The starting design was an 89-residue minibinder that laid two helices and a short tail across a largely helical face of the hemin receptor from Dyadobacter. All structures and binding effects described here came from calculation, not experiment.

Target sequence: MTDSKILIIKNSWFHIINNTENAGEYFYQVLFQLDPSLKPMFKTNTEEQSKKLVMMLSYVISKLNVLDQIMPQIEGLAQRHTKYGVSPDHYQIVGQALIQMLEYKLEKHWNEEIKAAWLEVYTILSGAMIQSTSEVYNV

Starting binder: KKALADLFEPDVAKYLELAKVYSREWRILYKELQKLMRKMRSGEFTEEDEEDYKELFKEYRKLDKKMEKKVDKVLKKLMKLLEMYDDFD

The two are predicted to dock like this:
């Protein structure tokens, strides 16, 4: 990823984190609208899930310059998700929900440059997560 | 589950306050980037603008390192707690 795209992502995220109200709730609303079968996979209420989403994204975004340093943690998370029935197709749906949540929170500040930057980072992360689980699905 | 939320609350509040402190600095850098990108697209990008672009990313790197030093321990702790309390099951 280029430094300009990392700057775009960090600025947009820190704009959102100033007021995280409804961000995670909106994400899960969109996620379950896109795929209702995902709803039973979550054991806690939406408020707690929203806090976890915000914190996980914040951690990943803090490490965008050094993504290789956190890849083992990302891969471990992906492998645990396969035990719960998460599949590669679910990551596409997650990406759609993420983009819609960002658009919702950024409102008038949302633009194609921000969208492109977030899609690039999501493609990198979801690709690594899917690749790390390919042996589990093939076994 | 509510016990999990209680475990995170002080560290979440600390992170959110630090993020709030730095969000204006990130916005300033982003506005400068937008200005320079507009000049690039319009064909009005000068040698002075090239120097401004290099200085922008020098300032970006300073801000990023300063923020990382303050938030890294908090975020690592929160990530470890999230891994211990995975709620998919």
């Amino acid at each position: 990823m280029t430094d300009s795209k990392i700057l775009i992502i960090k600025n947009s995220w820190f704009h959102i984190i100033n007021n995280t109200e409804n961000a995670g709730e909106y994400f899960y609303q969109v996620l379950f609208q896109l795929d209702p079968s995902l709803k039973p996979m979550f054991k806690t209420n939406t408020e707690e899930q929203s806090k976890k989403l915000v914190m996980m994204l914040s951690y990943v975004i803090s490490k965008l310059n050094v993504l290789d340093q956190i890849m083992p943690q990302i891969e471990g998370l992906a492998q645990r998700h396969t035990k719960y029935g998460v599949s590669p197709d679910h990551y596409q749906i997650v990406g759609q929900a993420l983009i819609q949540m960002l658009e919702y929170k950024l409102e008038k500040h949302w633009n194609e440059e921000i969208k492109a930057a977030w899609l690039e980072v999501y493609t990198i992360l979801s690709g690594a997560m899917i690749q790390s689980t390919s042996e589990v699905y093939n076994v | 589950k509510k016990a999990l939320a209680d475990l995170f609350e002080p560290d979440v509040a600390k992170y959110l306050e630090l993020a709030k402190v730095y969000s204006r600095e990130w916005r300033i850098l982003y506005k400068e980037l937008q200005k320079l990108m507009r000049k690039m697209r319009s064909g009005e990008f000068t040698e002075e603008d090239e120097e401004d672009y290099k200085e922008l990313f020098k300032e970006y790197r300073k801000l990023d390192k300063k923020m990382e030093k303050k938030v890294d321990k908090v975020l690592k702790k929160l990530m470890k707690l999230l891994e211990m309390y995975d709620d998919f099951d």

The binder's first helix ran from target M55 past I17 and F14 to L7 and I8. The second returned from target D3 and L7 toward Y59, forming salt bridges with target D3, K10 and K63, and the tail reached target F42 and H81. This binder was the first working design, the one to which changes were applied and against which they were judged.

## Variant 1

Y15L, S23N and L78M changed a tyrosine that touched target I17, M55 and S58, a serine against target F14 and N18, and a leucine on target M55. Predicted affinity decreased sharply. The variant could not be placed reliably on the target, so no contacts explained the loss.

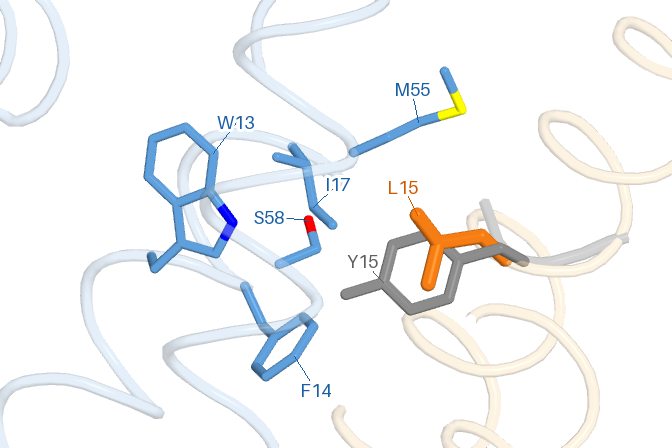
Binder change Y15L near target I17, M55 and S58, with the old side chain gray, the new one orange and target residues blue. Only one of the repeated predictions is pictured each time, with dashes for its possible hydrogen bonds; the text follows the consensus of the predictions, so the two can differ.

## Variant 2

F57A removed a ring lying on target D3, S4 and L7, and D87G removed a salt bridge to target K52. The pair was expected to reduce affinity. A57 reached only target D3, while G87 made a backbone hydrogen bond to target Q49. Lost packing was a plausible cause, since alanine covers little of the surface a ring can.

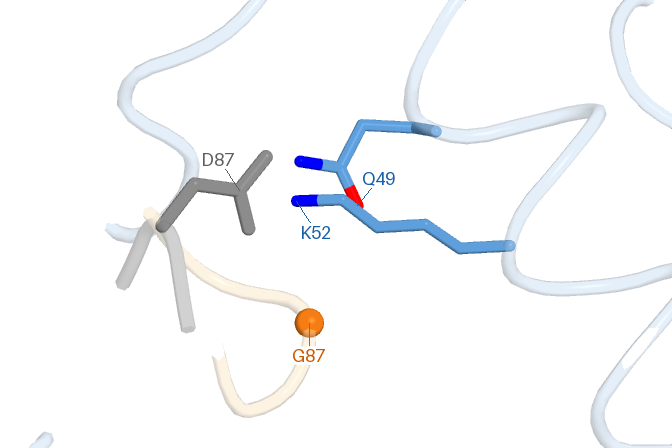
Binder change D87G near target Q49 and K52, with the old binder laid onto the new pose.

## Variant 3

Q34E and Y53N altered residues that grazed target N111 and S4, respectively, while E68Q neutralized a salt-bridge partner of target K63. The calculation strongly disfavored them and gave no dependable pose. Losing the charge pair may have contributed.

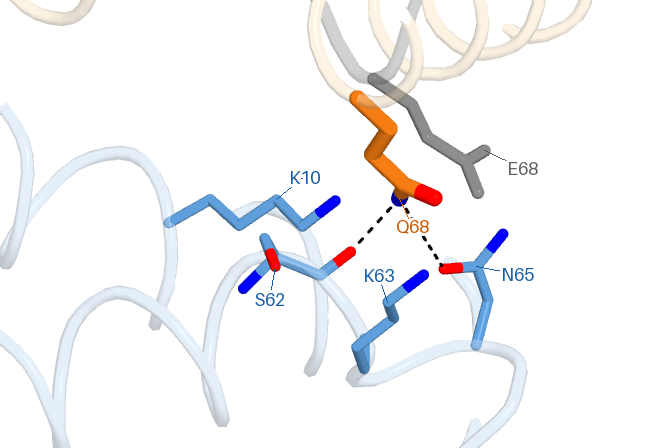
Binder change E68Q with target K10, S62, K63 and N65.

## Variant 4

L16F enlarged a residue on target I17. Y60F took the hydroxyl from a ring that rested on target D3, I6 and L7 and hydrogen-bonded to target N65. Predicted affinity increased, and both changes entered the working design.

F16 now reached target V54 as well as I17, while F60 kept its packing without the hydrogen bond. Broader nonpolar contact may have helped, and a hydroxyl can cost as much to strip of water as its hydrogen bond repays. Neither change was tested alone.

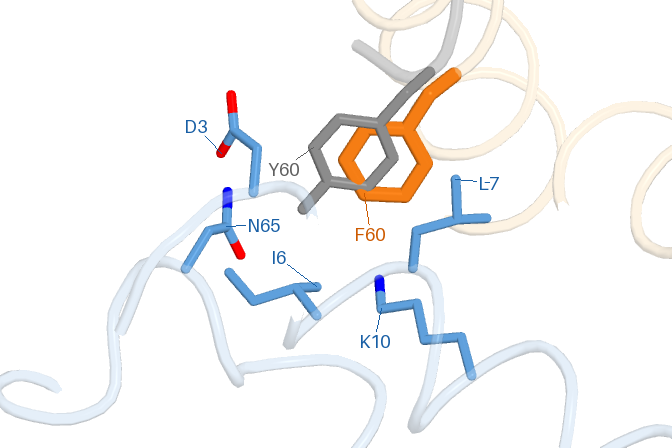
Binder change Y60F with target D3, I6, L7 and N65.

## Variant 5

A19L enlarged a side chain on target I17, and L75Y put a ring where leucine met target S58 and Y59. Predicted affinity was about the same, and the working design was retained. In a shifted pose, L19 added target S58 and Y75 lay against target M55, M56 and Y59, but binder Y30 lost target I8 and N111. Gains and losses may have cancelled.

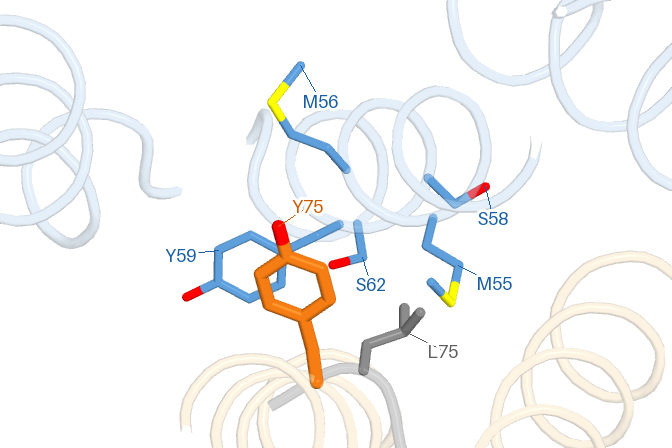
Binder change L75Y with target M55, M56, S58 and Y59.

## Variant 6

Y15F and Y30F removed hydroxyls from tyrosines hydrogen-bonded to target S58 and N111, respectively, and R27M replaced an arginine that brushed target N11. The set was expected to reduce affinity greatly.

Both rings stayed packed and M27 met target H15, but binder L33 lost target S4 and I8, and binder M37 lost target E113. Loosening at this end of the first helix was a likelier cause than the missing bond to target N111 alone, which variant 5 had lost without net cost.

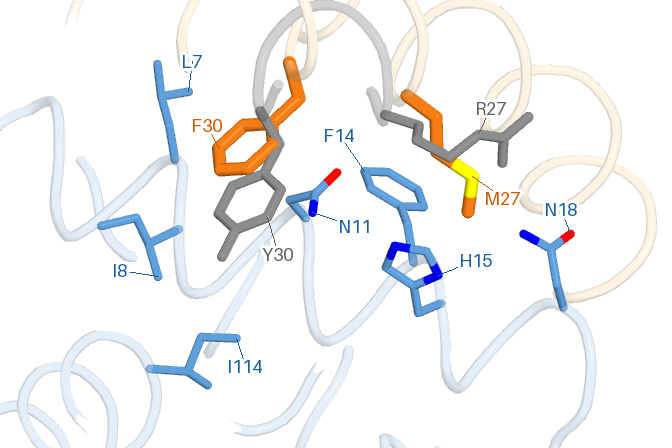
Binder changes Y30F and R27M with target L7, I8, N11 and H15.

## Variant 7

R27K swapped positive residues at the edge of target N11, and D64P replaced an aspartate paired with target K10. Predicted affinity fell steeply, and no reliable pose emerged. Proline lacks the backbone hydrogen that a helix needs, so it probably disturbed the second helix besides removing the salt bridge.

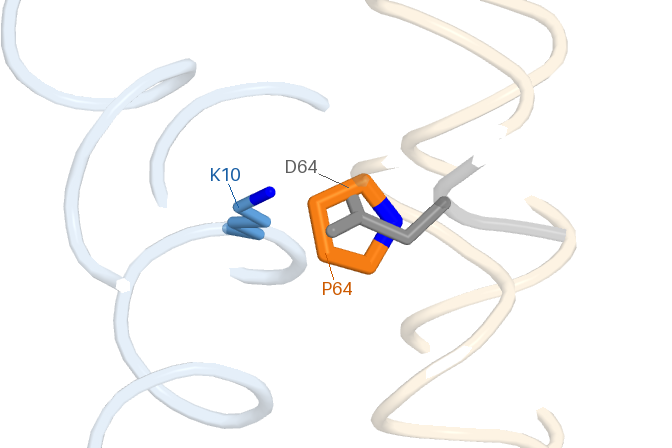
Binder change D64P beside target K10, with the variant laid onto the earlier design's pose.

## Variant 8

S23R lengthened a residue that only skimmed target N18, and F60N made a polar residue of the ring on target D3, I6 and L7. The pair was heavily disfavored by the calculation. R23 lay against target F14 and hydrogen-bonded to target H15, but N60 kept just a faint contact with target L7. The new contacts apparently could not replace the ring's packing.

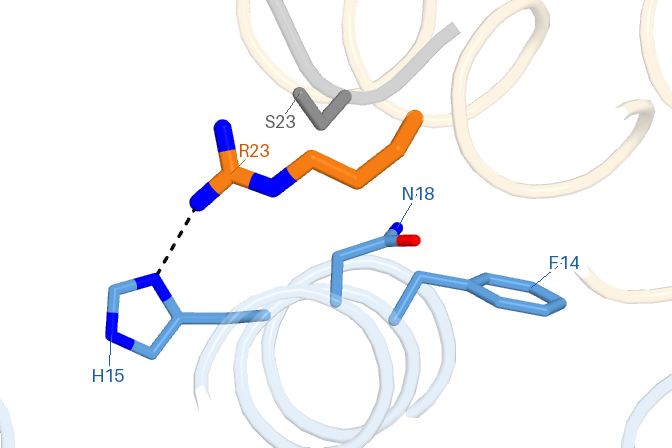
Binder change S23R with target F14, H15 and N18.

## Variant 9

F8D put a charge at a position with no stable target contact. F16L and F60L replaced the rings on target I17 and V54 and on target D3, I6 and L7. A large decrease in predicted affinity followed.

The pose moved, leaving L16 with only target I17 and L60 with only target L7, while binder L33 lost target S4 and L7. Leucine, though nonpolar, probably covered these patches too sparsely.

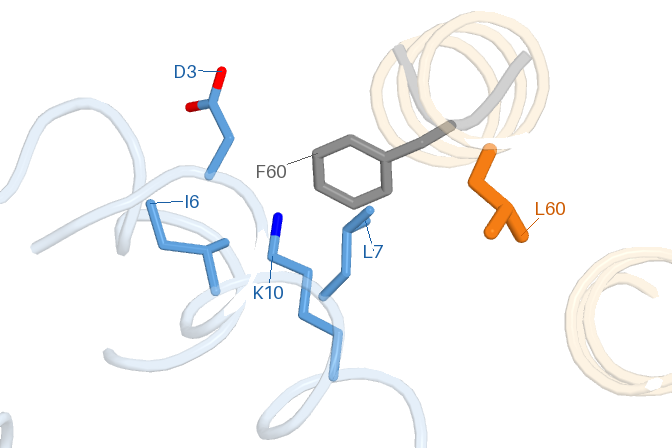
Binder change F60L with target D3, I6, L7 and K10.

## Variant 10

F16G deleted the side chain on target I17 and V54, L33I reshaped one on target S4, L7 and I8, and M67Q added polarity against target F14. Together they were expected to reduce affinity severely. With no trustworthy pose the cause was uncertain, although glycine both gives up packing and tends to destabilize helices.

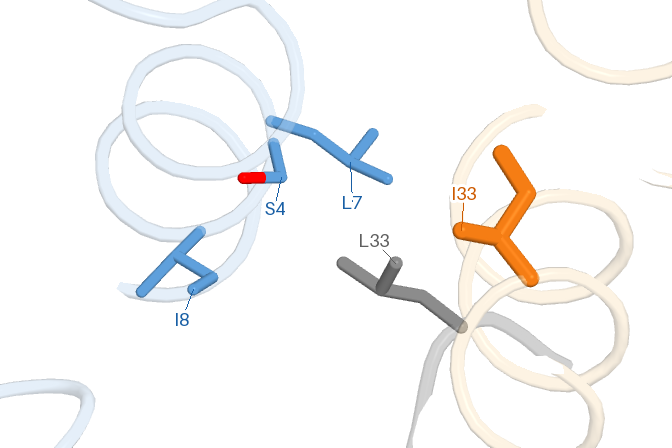
Binder change L33I with target S4, L7 and I8.

## Variant 11

S23A and E83Q altered residues in light contact with the target, the first at N18 and the second at Q73 and R80. The calculation was essentially indifferent, and neither was kept. Both new residues made the same glancing contacts, suggesting that the hydroxyl and the charge had contributed little.

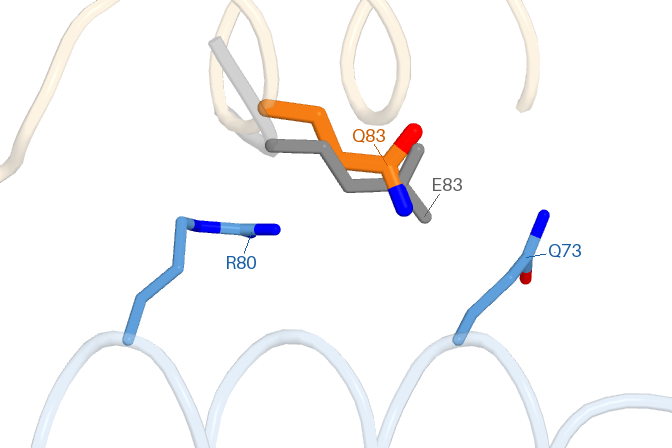
Binder change E83Q with target Q73 and R80.

## Variant 12

K20L replaced a lysine on target N18, Y30W enlarged the ring that met target I8, N11 and N111, and E83Q recurred near target Q73 and R80. Predicted affinity decreased greatly.

L20 and Q83 scarcely reached the target. W30 covered target L7, I8 and N11, while binder L33 lost target S4, L7 and I8. As E83Q had seemed harmless in variant 11, suspicion fell on the other two changes, with the bulky tryptophan perhaps displacing L33.

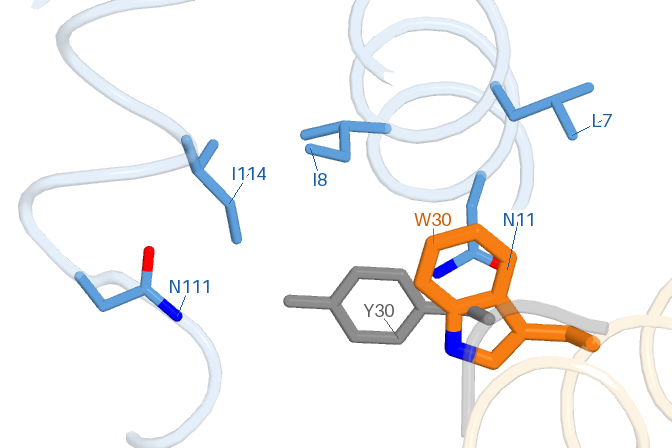
Binder change Y30W with target L7, I8, N11 and N111.

## Variant 13

F16D put an acid where a ring had covered target I17 and V54, and R27Y replaced the arginine beside target N11. The calculation strongly disfavored this variant. Y27 made a backbone hydrogen bond to target N11, but D16 merely grazed target N18. A carboxylate prefers water to a nonpolar patch, which probably outweighed several new hydrogen bonds.

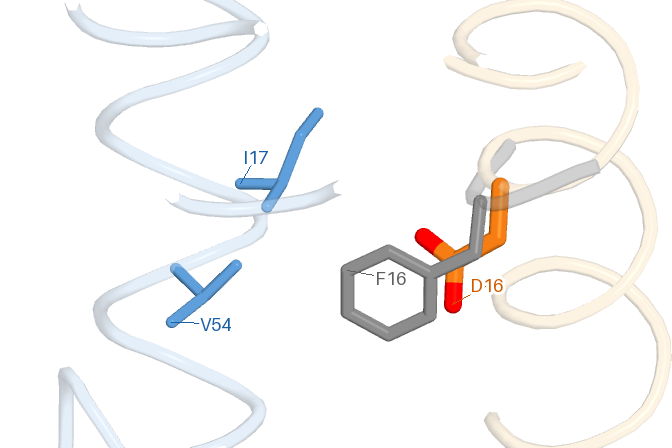
Binder change F16D with target I17 and V54.

## Variant 14

E9D shortened the partner of target K51, F57L replaced a ring on target D3 and S4, and F88L altered a tail residue that had no steady contact in the working design. Predicted affinity decreased.

L88 settled against target M41, F42, H81 and Y84, but D9 lost the salt bridge and L57 held only target D3. Both helix positions may have needed their reach, as variant 2 had also suggested for position 57.

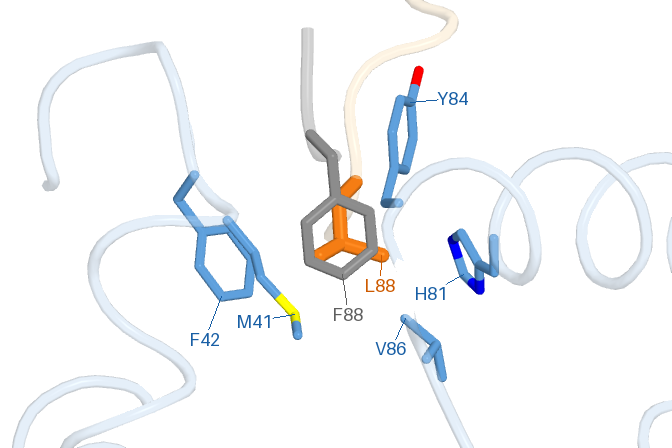
Binder change F88L with target M41, F42, H81 and Y84.

## Variant 15

F8D, R27Q and Y53R changed peripheral residues: F8 had no lasting contact, and R27 and Y53 brushed target N11 and S4, respectively. They were expected to reduce affinity markedly.

Of the new residues, only Q27 even grazed the target, at N18. Binder Y30, L33 and M37 each lost a contact. The changed residues' own contacts did not explain the result, so an effect on the binder's fold was possible.

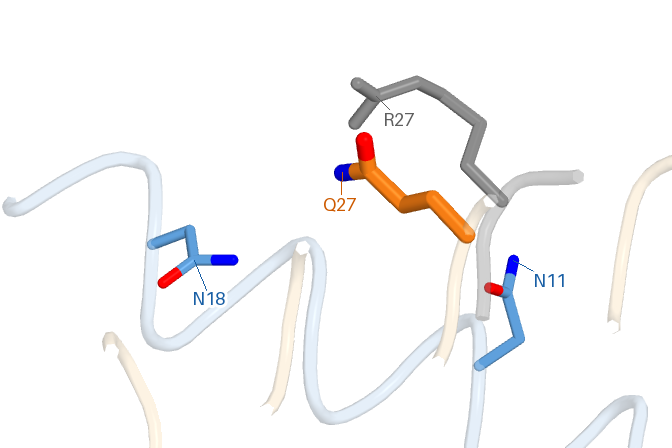
Binder change R27Q with target N11 and N18.

## Variant 16

F8Y and D87S altered residues without stable contacts, and D89H changed one that skimmed target K43. Predicted affinity held roughly steady, and the changes were not carried forward. Y8 lightly touched target K51 and K52, S87 target R80, and H89 target K43 and Y84. Such marginal contacts probably added little.

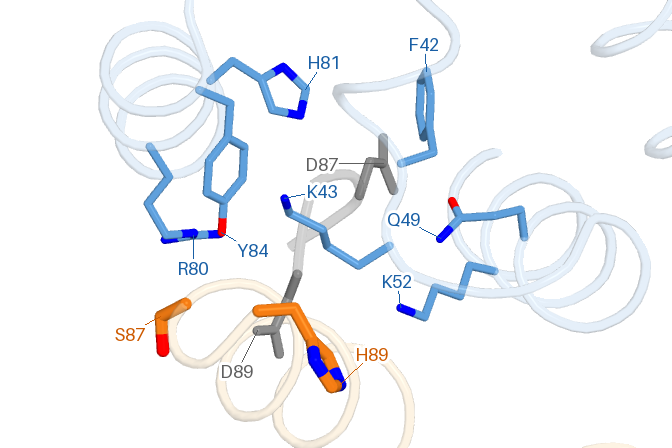
Binder changes D89H and D87S with target K43, R80 and Y84.

## Variant 17

S23G removed a side chain just reaching target N18, W26F shrank a ring on target L7, K10 and F14, and L75Y again replaced the leucine on target S58 and Y59. The combination was expected to enhance affinity and became the working design.

G23 lightly touched target F14 and N18, and F26 kept target L7 and F14. Y75 lay against target M55 and Y59 and hydrogen-bonded to the M55 backbone. Binder E68, V71 and M79 gained packing on target K63, S62 and M56, although contacts with target V54 and N111 were among those lost. L75Y had brought no net gain in variant 5, so the smaller residues at 23 and 26 may have helped the second helix settle, but no change could be credited alone.

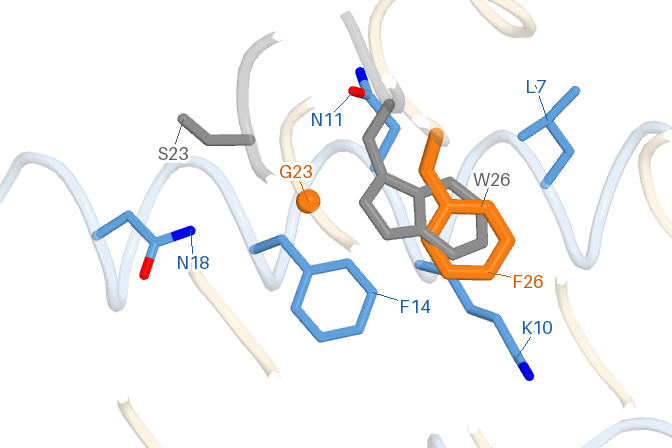
Binder changes W26F and S23G with target L7, K10, F14 and N18.

## The resulting design

Variant 17 was the best design overall. It carried L16F, S23G, W26F, Y60F and L75Y, and its predicted affinity was far higher than that of the starting binder, with a confidently modelled interface.

Final binder: KKALADLFEPDVAKYFELAKVYGREFRILYKELQKLMRKMRSGEFTEEDEEDYKELFKEFRKLDKKMEKKVDKVYKKLMKLLEMYDDFD

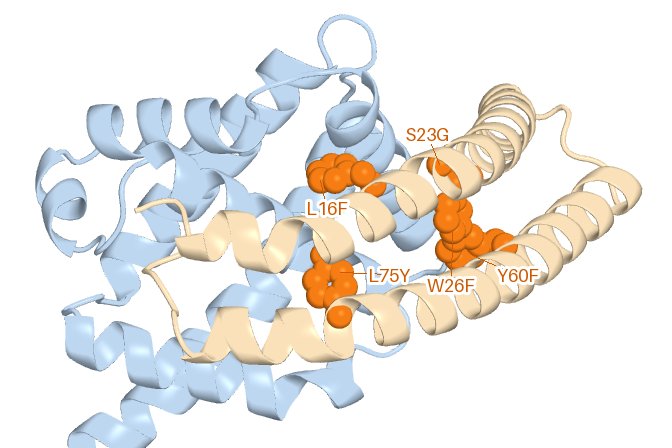
The final complex, with the target pale blue, the binder pale orange and the side chains that differ from the start as orange spheres.

Against this target, the predictions favored broad nonpolar packing by well-fitted side chains. Binder F57 and F60 covered the patch around target D3 and L7, with F26, Y30 and L33 extending across target L7, I8, N11 and F14. Farther along, binder Y15 and F16 covered target I17 and M55, and Y75 offered both a ring for target Y59 and a hydrogen bond to the target's backbone. Small residues suited binder position 23. Around this packing, the best design retained salt bridges from binder E9 to target K51, R41 to target E113, R61 to target D3, D64 to target K10, E68 and D72 to target K63, and D86 to target R80.

The calculation disfavored variants with smaller or polar replacements for the phenylalanines at binder positions 16, 57 and 60, a proline within a helix, an aspartate at position 8, or changes that drew L33 off the target. Because the changes came in groups, these preferences remained inferences, but extra hydrogen bonds repeatedly failed to rescue predicted affinity when aromatic packing was lost.